Editing a minibinder against Gilvimarinus arsenate reductase

The target, arsenate reductase ArsC from Gilvimarinus: MKILFVCTHNACRSVLAEVVARDLGNGRIQSASAGSAPAGRIHPLTLNFLRGKGVATDGLSSQGMDEFESFAPDLVITVCDRAAGESCPLWMGDTAKAHWGLPDPSHTEGGPVAVATAFDNVYQLISKRVEKMLAEPLESMSPDELQSLANRVAEQVPA

The starting minibinder, 64 residues long: GKKYKMQIAVEREGGLIKITVVLQDDDDVFFFVVETIKDSEDLEEAIKKMIEKVKEMVEDDENQ

A model of the two together, with the target as the first chain:
């Protein structure tokens, strides 16, 4: 099953979601991330956090959504509220869509410890949502079932 | 050479302990590791390993 995570800049939250879905999916999920206005690089704090978790970061990038037409995702998940309000590219018209709103840990106030805590909280939130997805027979679900499941998961595990 | 400031935060929630280790340089660039362990696990050993990890991250960054 293929999931595309979307945030406006594709520098932090969508990258975290891609990594979590890739690693927890254990071959059941192919994940990618994109932005409607990509920053062109991953935020240094995102890379530092993932290094601290011992997570492979090779192949991660900040990219536009048009890079993923051929990826042909089964599910598109927006992870920031700005991206959820943006127009989708035409090629995404019938694709299942969900919103997994996440706070932006890279803009957390209160100093470095508060920022570190915020990154870990977002990582754990994404992990819980992905685990609930994986508890279902994703491979046999219709687009409508995938959309309903993904949106229900966000409600069950709120930000 | 660069000077570093280290911050270590330990927070207990129920039967779990969350540990945060931050190493920050003179330019306000910082590296961090966050771990959650059970109350029954060795807190001193966990902190020691986390300090070693964050120091490695700084060394790797300096070599790039």
């Amino acid at each position: 099953m293929k999931i595309l995570f979307v945030c406006t800049h594709n520098a932090c939250r969508s990258v975290l979601a891609e990594v979590v879905a890739r690693d927890l999916g254990n071959g059941r999920i192919q994940s990618a991330s994109a932005g409607s206005a990509p920053a062109g690089r991953i935020h240094p704090l995102t890379l530092n956090f993932l290094r601290g978790k011992g997570v492979a970061t090779d192949g991660l990038s900040s990219q536009g959504m048009d890079e993923f037409e051929s990826f042909a995702p089964d599910l598109v998940i927006t992870v920031c509220d700005r991206a959820a309000g943006e127009s989708c590219p035409l090629w995404m018209g019938d694709t299942a869509k969900a919103h997994w709103g996440l706070p932006d840990p890279s803009h957390t106030e209160g100093g470095p410890v508060a920022v570190a805590t915020a990154f870990d909280n977002v990582y754990q939130l994404i992990s819980k949502r992905v685990e609930k997805m994986l508890a279902e027979p994703l491979e046999s679900m219709s687009p409508d079932e995938l959309q309903s499941l993904a949106n229900r998961v966000a409600e069950q595990v709120p930000a | 050479g660069k000077k570093y400031k280290m911050q270590i935060a330990v927070e207990r929630e129920g039967g779990l302990i969350k540990i945060t280790v931050v190493l920050q340089d003179d330019d306000d660039v910082f590296f961090f590791v966050v771990e959650t362990i059970k109350d029954s696990e060795d807190l001193e050993e966990a902190i020691k390993k986390m300090i070693e990890k964050v120091k490695e991250m700084v060394e790797d960054d300096e070599n790039q």

The site was a largely helical surface formed by target residues 45 to 54 and 112 to 121. From the binder's third strand, Phe30 rested on target Leu45, Pro112 and Val115, Phe32 on Phe49, Ala116 and Phe119, and Val34 on Ala116 and Asp120. The second strand supplied Lys18, Thr20 and Val22, while the binder's helix lay near target Arg51 and Gly52. All structures and binding changes here were computed from modelled interfaces, not measured. Each mutant was compared with the parent sequence, meaning the best design up to that point.

Mutant 1. Binder Lys53 to Pro, together with Met57 to Lys, made a far poorer predicted binder. In the binder's helix, Lys53 had touched target Gly52, and Met57 had lain against Asn48, Arg51 and Gly52. Neither replacement held a steady contact, and binder Phe30 also lost much of its hold. Proline may have distorted the helix, but the two edits could not be separated.

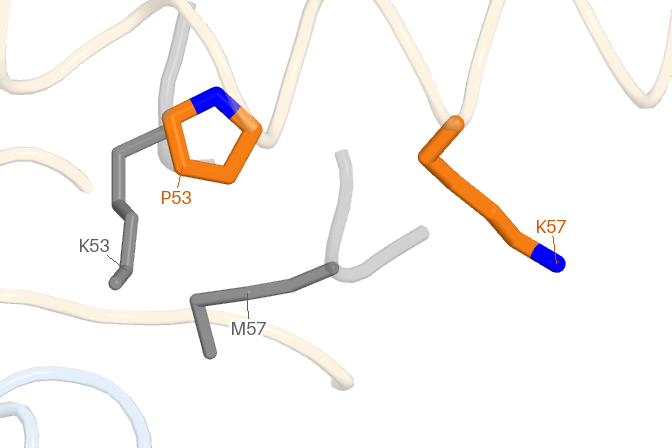
Binder Lys53 to Pro and Met57 to Lys, with the old binder overlaid on the new pose, old side chains gray and new ones orange, and no target residue (blue in these close-ups) near enough to draw. These views use one predicted model apiece and draw its polar contacts as dashes; some don't hold up in repeat predictions, and the text doesn't count them.

Mutant 2. With binder Phe30 changed to Leu, predicted binding was about the same. Leucine kept the contacts with target Leu45, Pro112 and Val115 and the backbone hydrogen bond to Asn48. This nonpolar patch apparently did not require an aromatic ring. The parent sequence was retained.

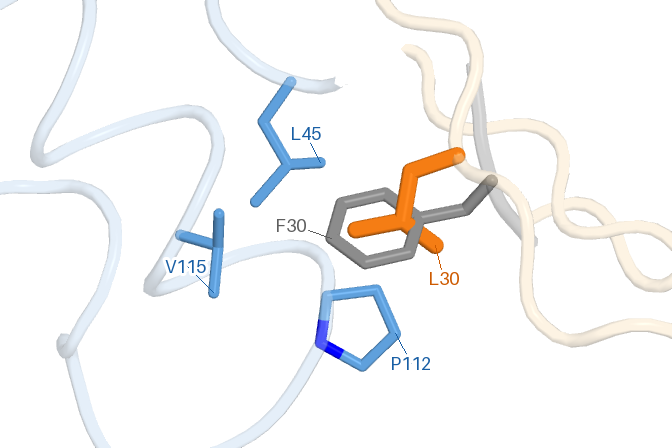
Binder Phe30 to Leu, beside target Leu45, Pro112 and Val115.

Mutant 3. Combining binder Phe32 to Tyr with Lys53 to Pro was predicted to diminish binding severely. No reliable bound arrangement emerged. Tyrosine could have pushed a hydroxyl into the greasy patch at target Phe49, Ala116 and Phe119, but the helix proline, shared with the first mutant, was an equally plausible cause.

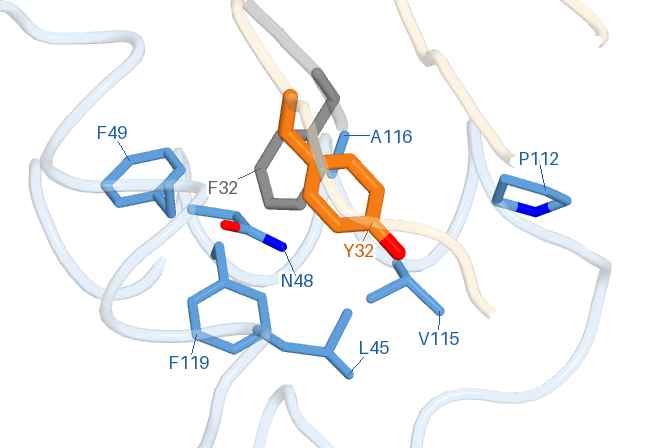
Binder Phe32 to Tyr, among target residues including Phe49, Ala116 and Phe119.

Mutant 4. Binder Val34 to Lys and Glu56 to Ala together underperformed badly in silico. Lys34 touched target Thr117 and Asp120 but gave up valine's contact with Ala116 and its backbone hydrogen bond to target Lys53. Binder Lys18 also lost its salt bridge to Asp120 and hydrogen bond to Asn121. Position 56 had no steady contact either way, so the likelier problem was a long, charged side chain displacing its neighbor.

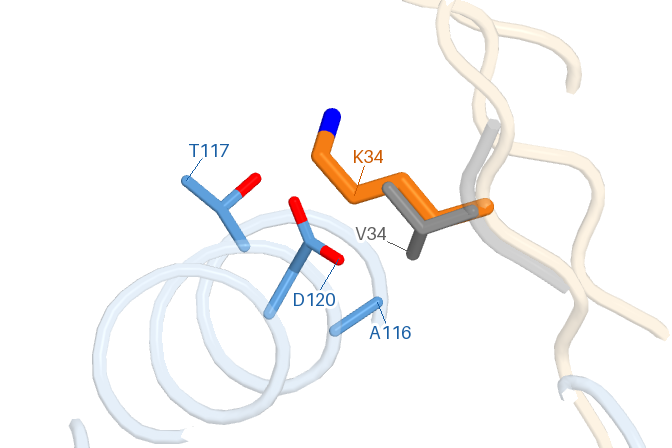
Binder Val34 to Lys, with target Ala116, Thr117 and Asp120.

Mutant 5. Changing binder Asp60 to Glu was computed to be essentially neutral. The longer helix side chain formed a salt bridge with target Arg51, where aspartate had made no steady contact. Such pairs often gain little when exposed to water, which may explain the result. The edit was not kept.

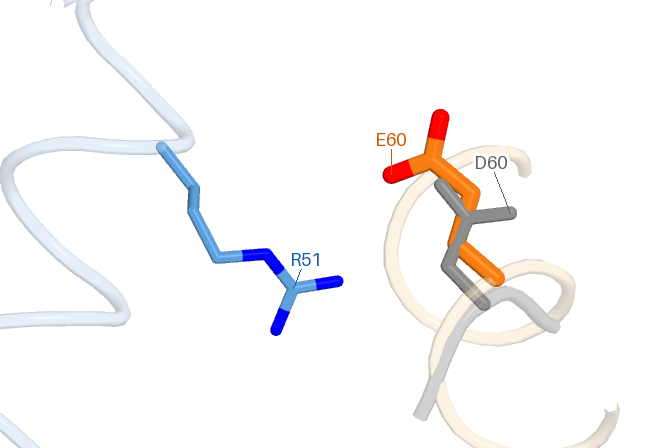
Binder Asp60 to Glu, next to target Arg51.

Mutant 6. Predicted binding was weaker after binder Phe30 to Trp and Lys53 to Phe. Trp30 still met target Leu45, Pro112 and Val115, Phe53 still touched Gly52, and binder Asp61 gained a salt bridge to Arg51. These contacts did not account for the decline.

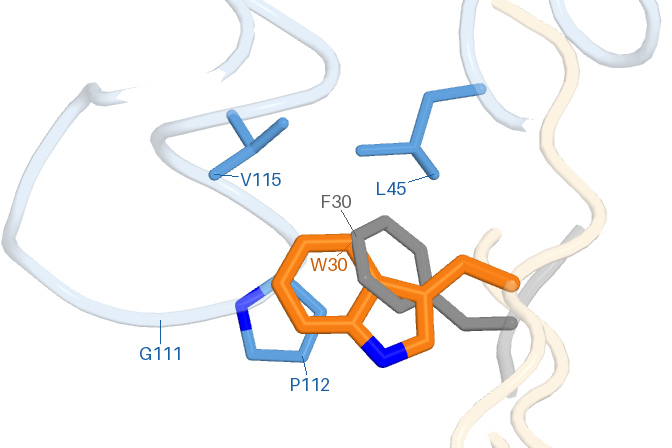
Binder Phe30 to Trp, near target Leu45, Gly111, Pro112 and Val115.

Mutant 7. Binder Phe30 to Trp on its own also gave a poorer predicted binder, so this edit could have accounted for the previous result. Its target partners were again unchanged. Since leucine had been tolerated, the larger indole may simply have fitted the patch less comfortably.

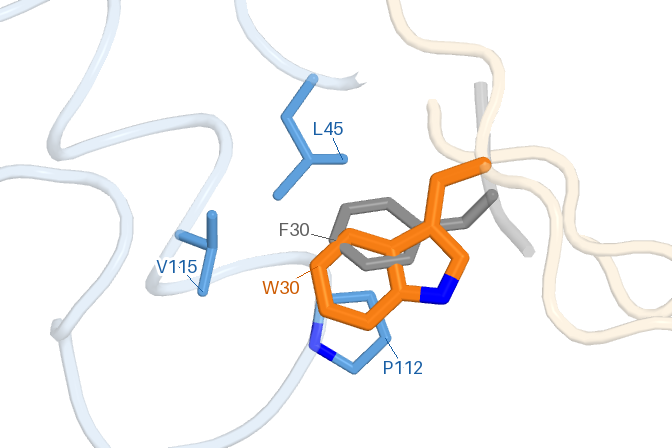
Binder Phe30 to Trp as a single edit, against target Leu45, Pro112 and Val115.

Mutant 8. Binder Glu41 to Asp left predicted binding effectively unchanged. This loop position made no steady target contact with either side chain, and the charge was conserved. The starting design remained the parent sequence.

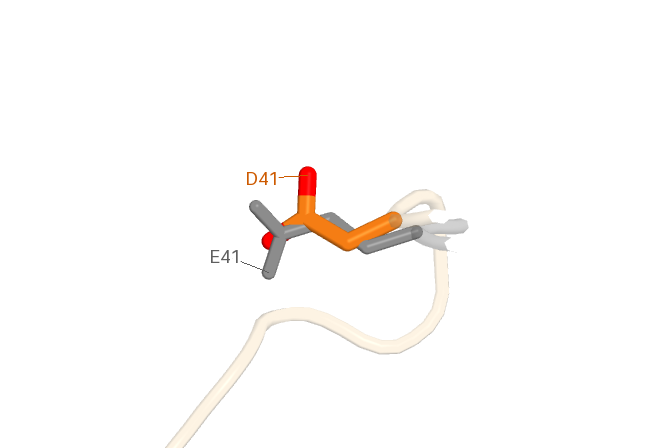
Binder Glu41 to Asp, with no target residue close enough to draw.

Mutant 9. The edit of binder Val22 to Gln was computed to be highly unfavorable. Valine had sat on target Pro112 and Val113 from the second strand, and with glutamine the complex could not be placed with confidence. A polar amide probably suited that nonpolar surface poorly, and glutamine also favors strands less than valine does.

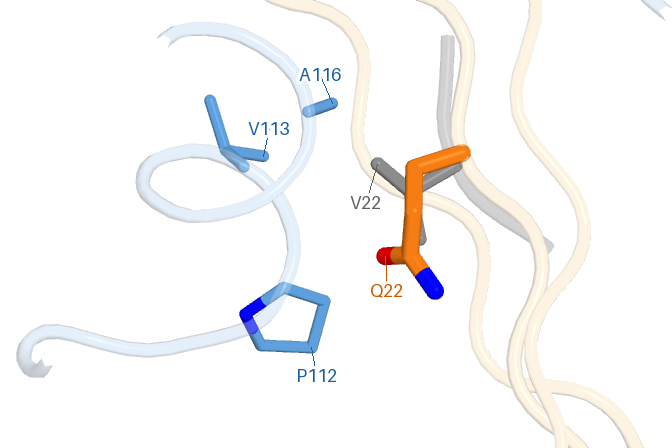
Binder Val22 to Gln, with target Pro112, Val113 and Ala116.

Mutant 10. Binder Phe32 to Ile, paired with Glu56 to His, underperformed in silico. Isoleucine kept target Ala116 but no longer reached Phe49 or Phe119, and nearby binder residues lost contacts with Val115 and Asn48. New polar links to target Arg51 did not compensate. With position 56 still off the interface, the missing aromatic ring was the more likely cause.

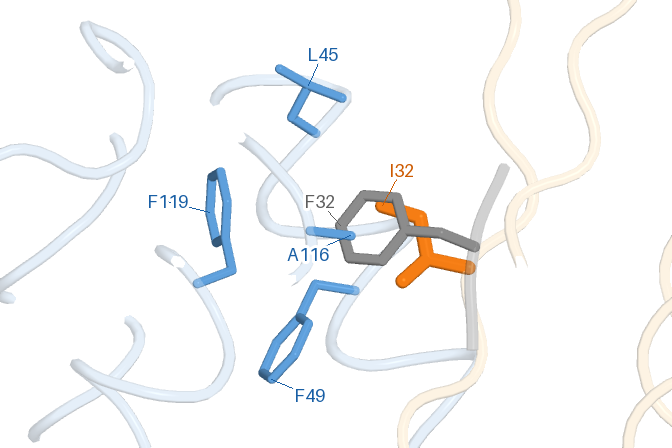
Binder Phe32 to Ile, with target Leu45, Phe49, Ala116 and Phe119.

Mutant 11. Binder Phe30 to Trp with Asp60 to Phe was predicted to diminish binding. Trp30 kept the usual partners, Phe60 found no steady one, and binder Met57 slipped off target Asn48. The result resembled tryptophan alone, with no sign of a rescue from the helix edit.

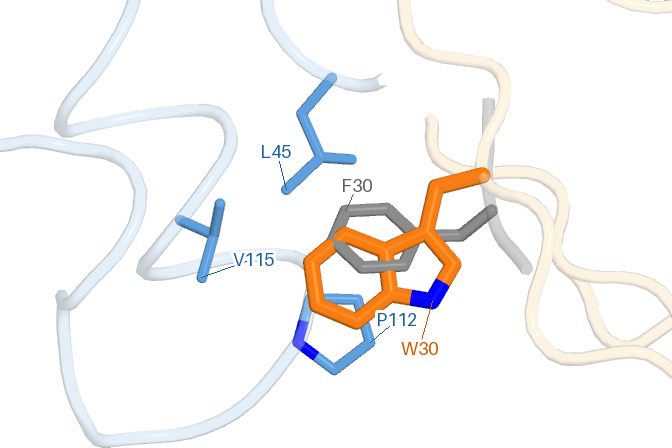
Binder Phe30 to Trp, facing target Leu45, Pro112 and Val115.

Mutant 12. Replacing binder Lys18 with Arg produced a better predicted binder. From the second strand, arginine made the same salt bridge to target Asp120 and hydrogen bond to Asn121 as lysine had. The gain therefore had no new partner to explain it, though the flat guanidinium, with its several donors, may have engaged the pair with better geometry. This mutant became the parent sequence.

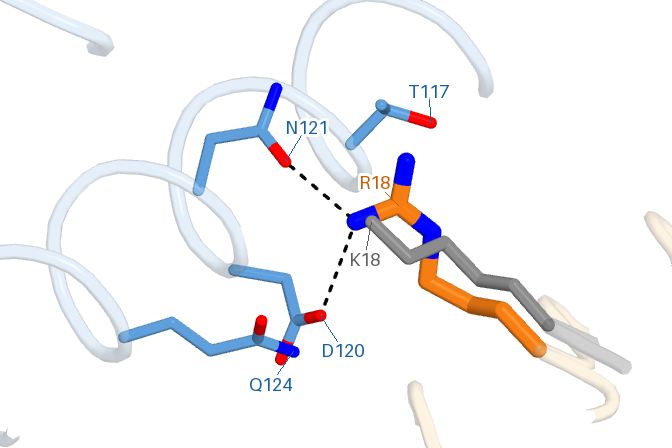
Binder Lys18 to Arg, with target Thr117, Asp120, Asn121 and Gln124.

Mutant 13. On the Arg18 parent sequence, binder Val29 to Ile made no appreciable difference to predicted binding. Although next to Phe30 in the third strand, neither side chain steadily touched the target. The edit was dropped.

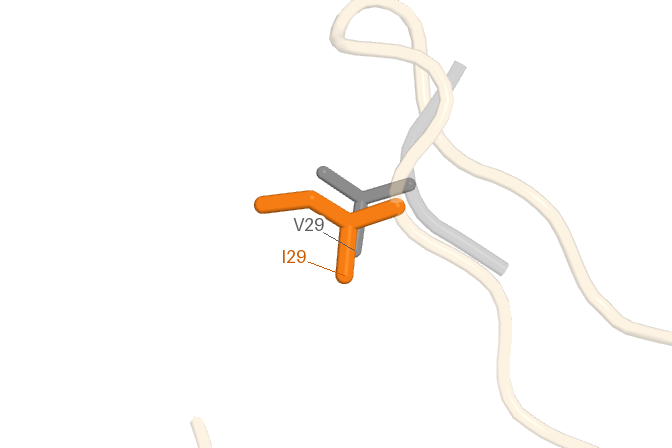
Binder Val29 to Ile, with no target residue within drawing range.

Mutant 14. Predicted binding was much weaker with binder Phe31 to Pro and Phe32 to Glu. Both phenylalanines had touched target Asn48, with Phe32 also hydrogen bonding to it through the backbone and covering Phe49, Ala116 and Phe119. The mutant had no dependable docked position. Either a proline within the strand or a carboxylate on that hydrophobic patch could have been enough.

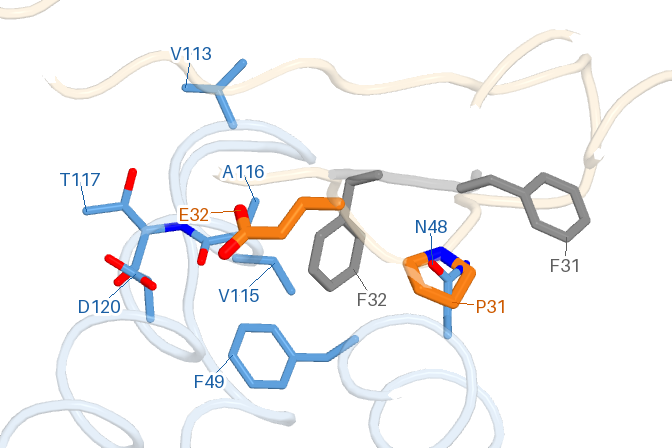
Binder Phe31 to Pro and Phe32 to Glu, overlaid on the earlier pose, with target residues including Asn48, Phe49 and Ala116.

Mutant 15. Binder Val22 to Ile and Asp60 to Phe together performed on a par with the parent sequence in silico, and were not kept. Isoleucine preserved the contacts with target Pro112 and Val113, consistent with a preference for branched, nonpolar side chains there. Asp60 had formed a salt bridge with target Arg51 in this parent sequence, whereas Phe60 only grazed it, again suggesting that the pair mattered little.

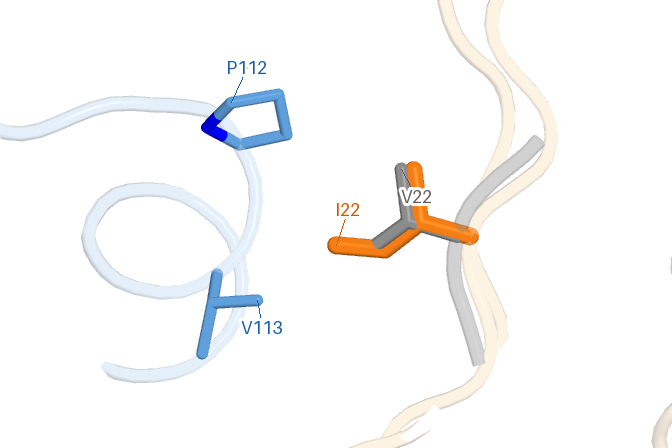
Binder Val22 to Ile, beside target Pro112 and Val113.

Mutant 16. The combination of binder Phe30 to Lys and Asp60 to Glu was computed to be unfavorable. Lys30 kept the backbone hydrogen bond to target Asn48 but left Leu45, Pro112 and Val115, and fresh contacts from binder Ala9, Gln24 and Val29 did not make up for it. Glu60 maintained the Arg51 salt bridge and had been neutral earlier, which pointed to the loss of hydrophobic cover at position 30.

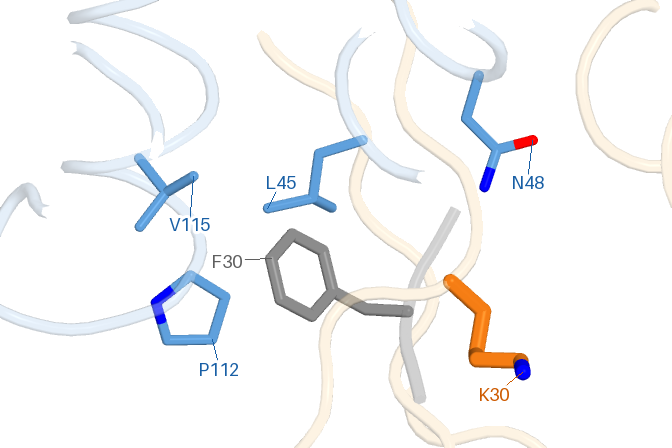
Binder Phe30 to Lys, with target Leu45, Asn48, Pro112 and Val115.

Mutant 17. Binder Thr20 to Ile with Val33 to Ala was predicted to boost binding. Thr20 had only brushed target Val113, Ala116 and Thr117, whereas isoleucine settled against Ala116 and Thr117. Ala33 drew back from target Gly52, and binder Phe30, Phe31 and Met57 lost their contacts with Asn48. Fuller nonpolar packing at position 20 was a plausible explanation, but neither edit was tested alone. Both were carried forward.

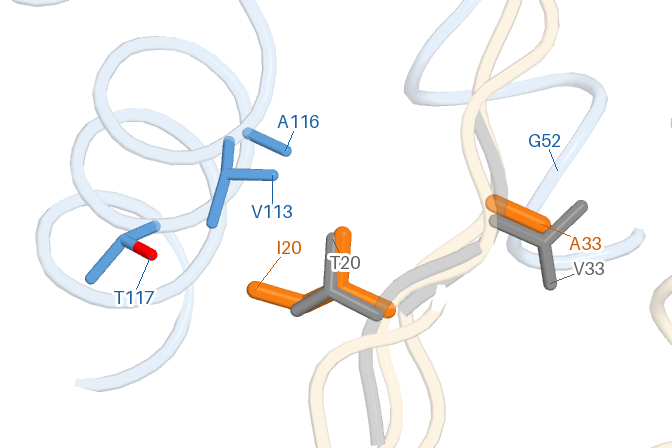
Binder Thr20 to Ile and Val33 to Ala, with target Gly52, Val113, Ala116 and Thr117.

That mutant was the best overall, carrying Lys18 to Arg, Thr20 to Ile and Val33 to Ala. It outperformed the starting design in silico, and its interface was modelled with confidence.

The final sequence: GKKYKMQIAVEREGGLIRIIVVLQDDDDVFFFAVETIKDSEDLEEAIKKMIEKVKEMVEDDENQ

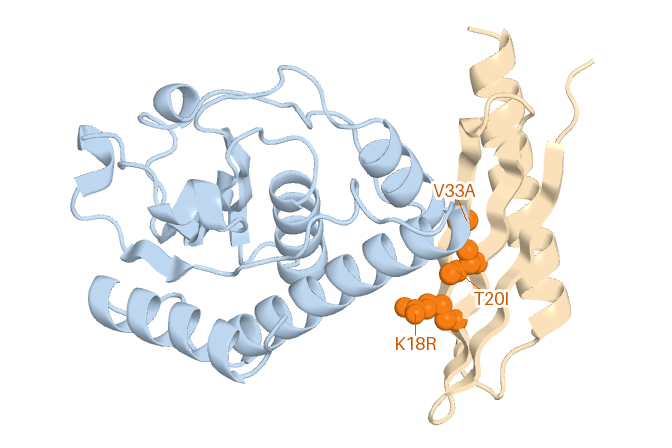
The final complex, with the target pale blue, the binder pale orange, and the changed side chains Arg18, Ile20 and Ala33 as orange spheres.

For this target, the predictions favored a hydrophobic strand face with a positive charge at its edge. Binder position 32 did best as Phe over target Phe49, Ala116 and Phe119, although it was never edited alone. Position 30 suited Phe or Leu against Leu45, Pro112 and Val115, position 22 suited Val or Ile on Pro112 and Val113, and position 34 was best left as Val beside Ala116. Arg was preferred to Lys at position 18, facing Asp120 and Asn121, and Ile20 was favored in company with Ala33. A salt bridge to target Arg51 offered little predicted benefit. The things to avoid were Trp at binder position 30, polar or charged side chains on the nonpolar patches and, on the evidence of paired edits, proline in the contacting strand or helix.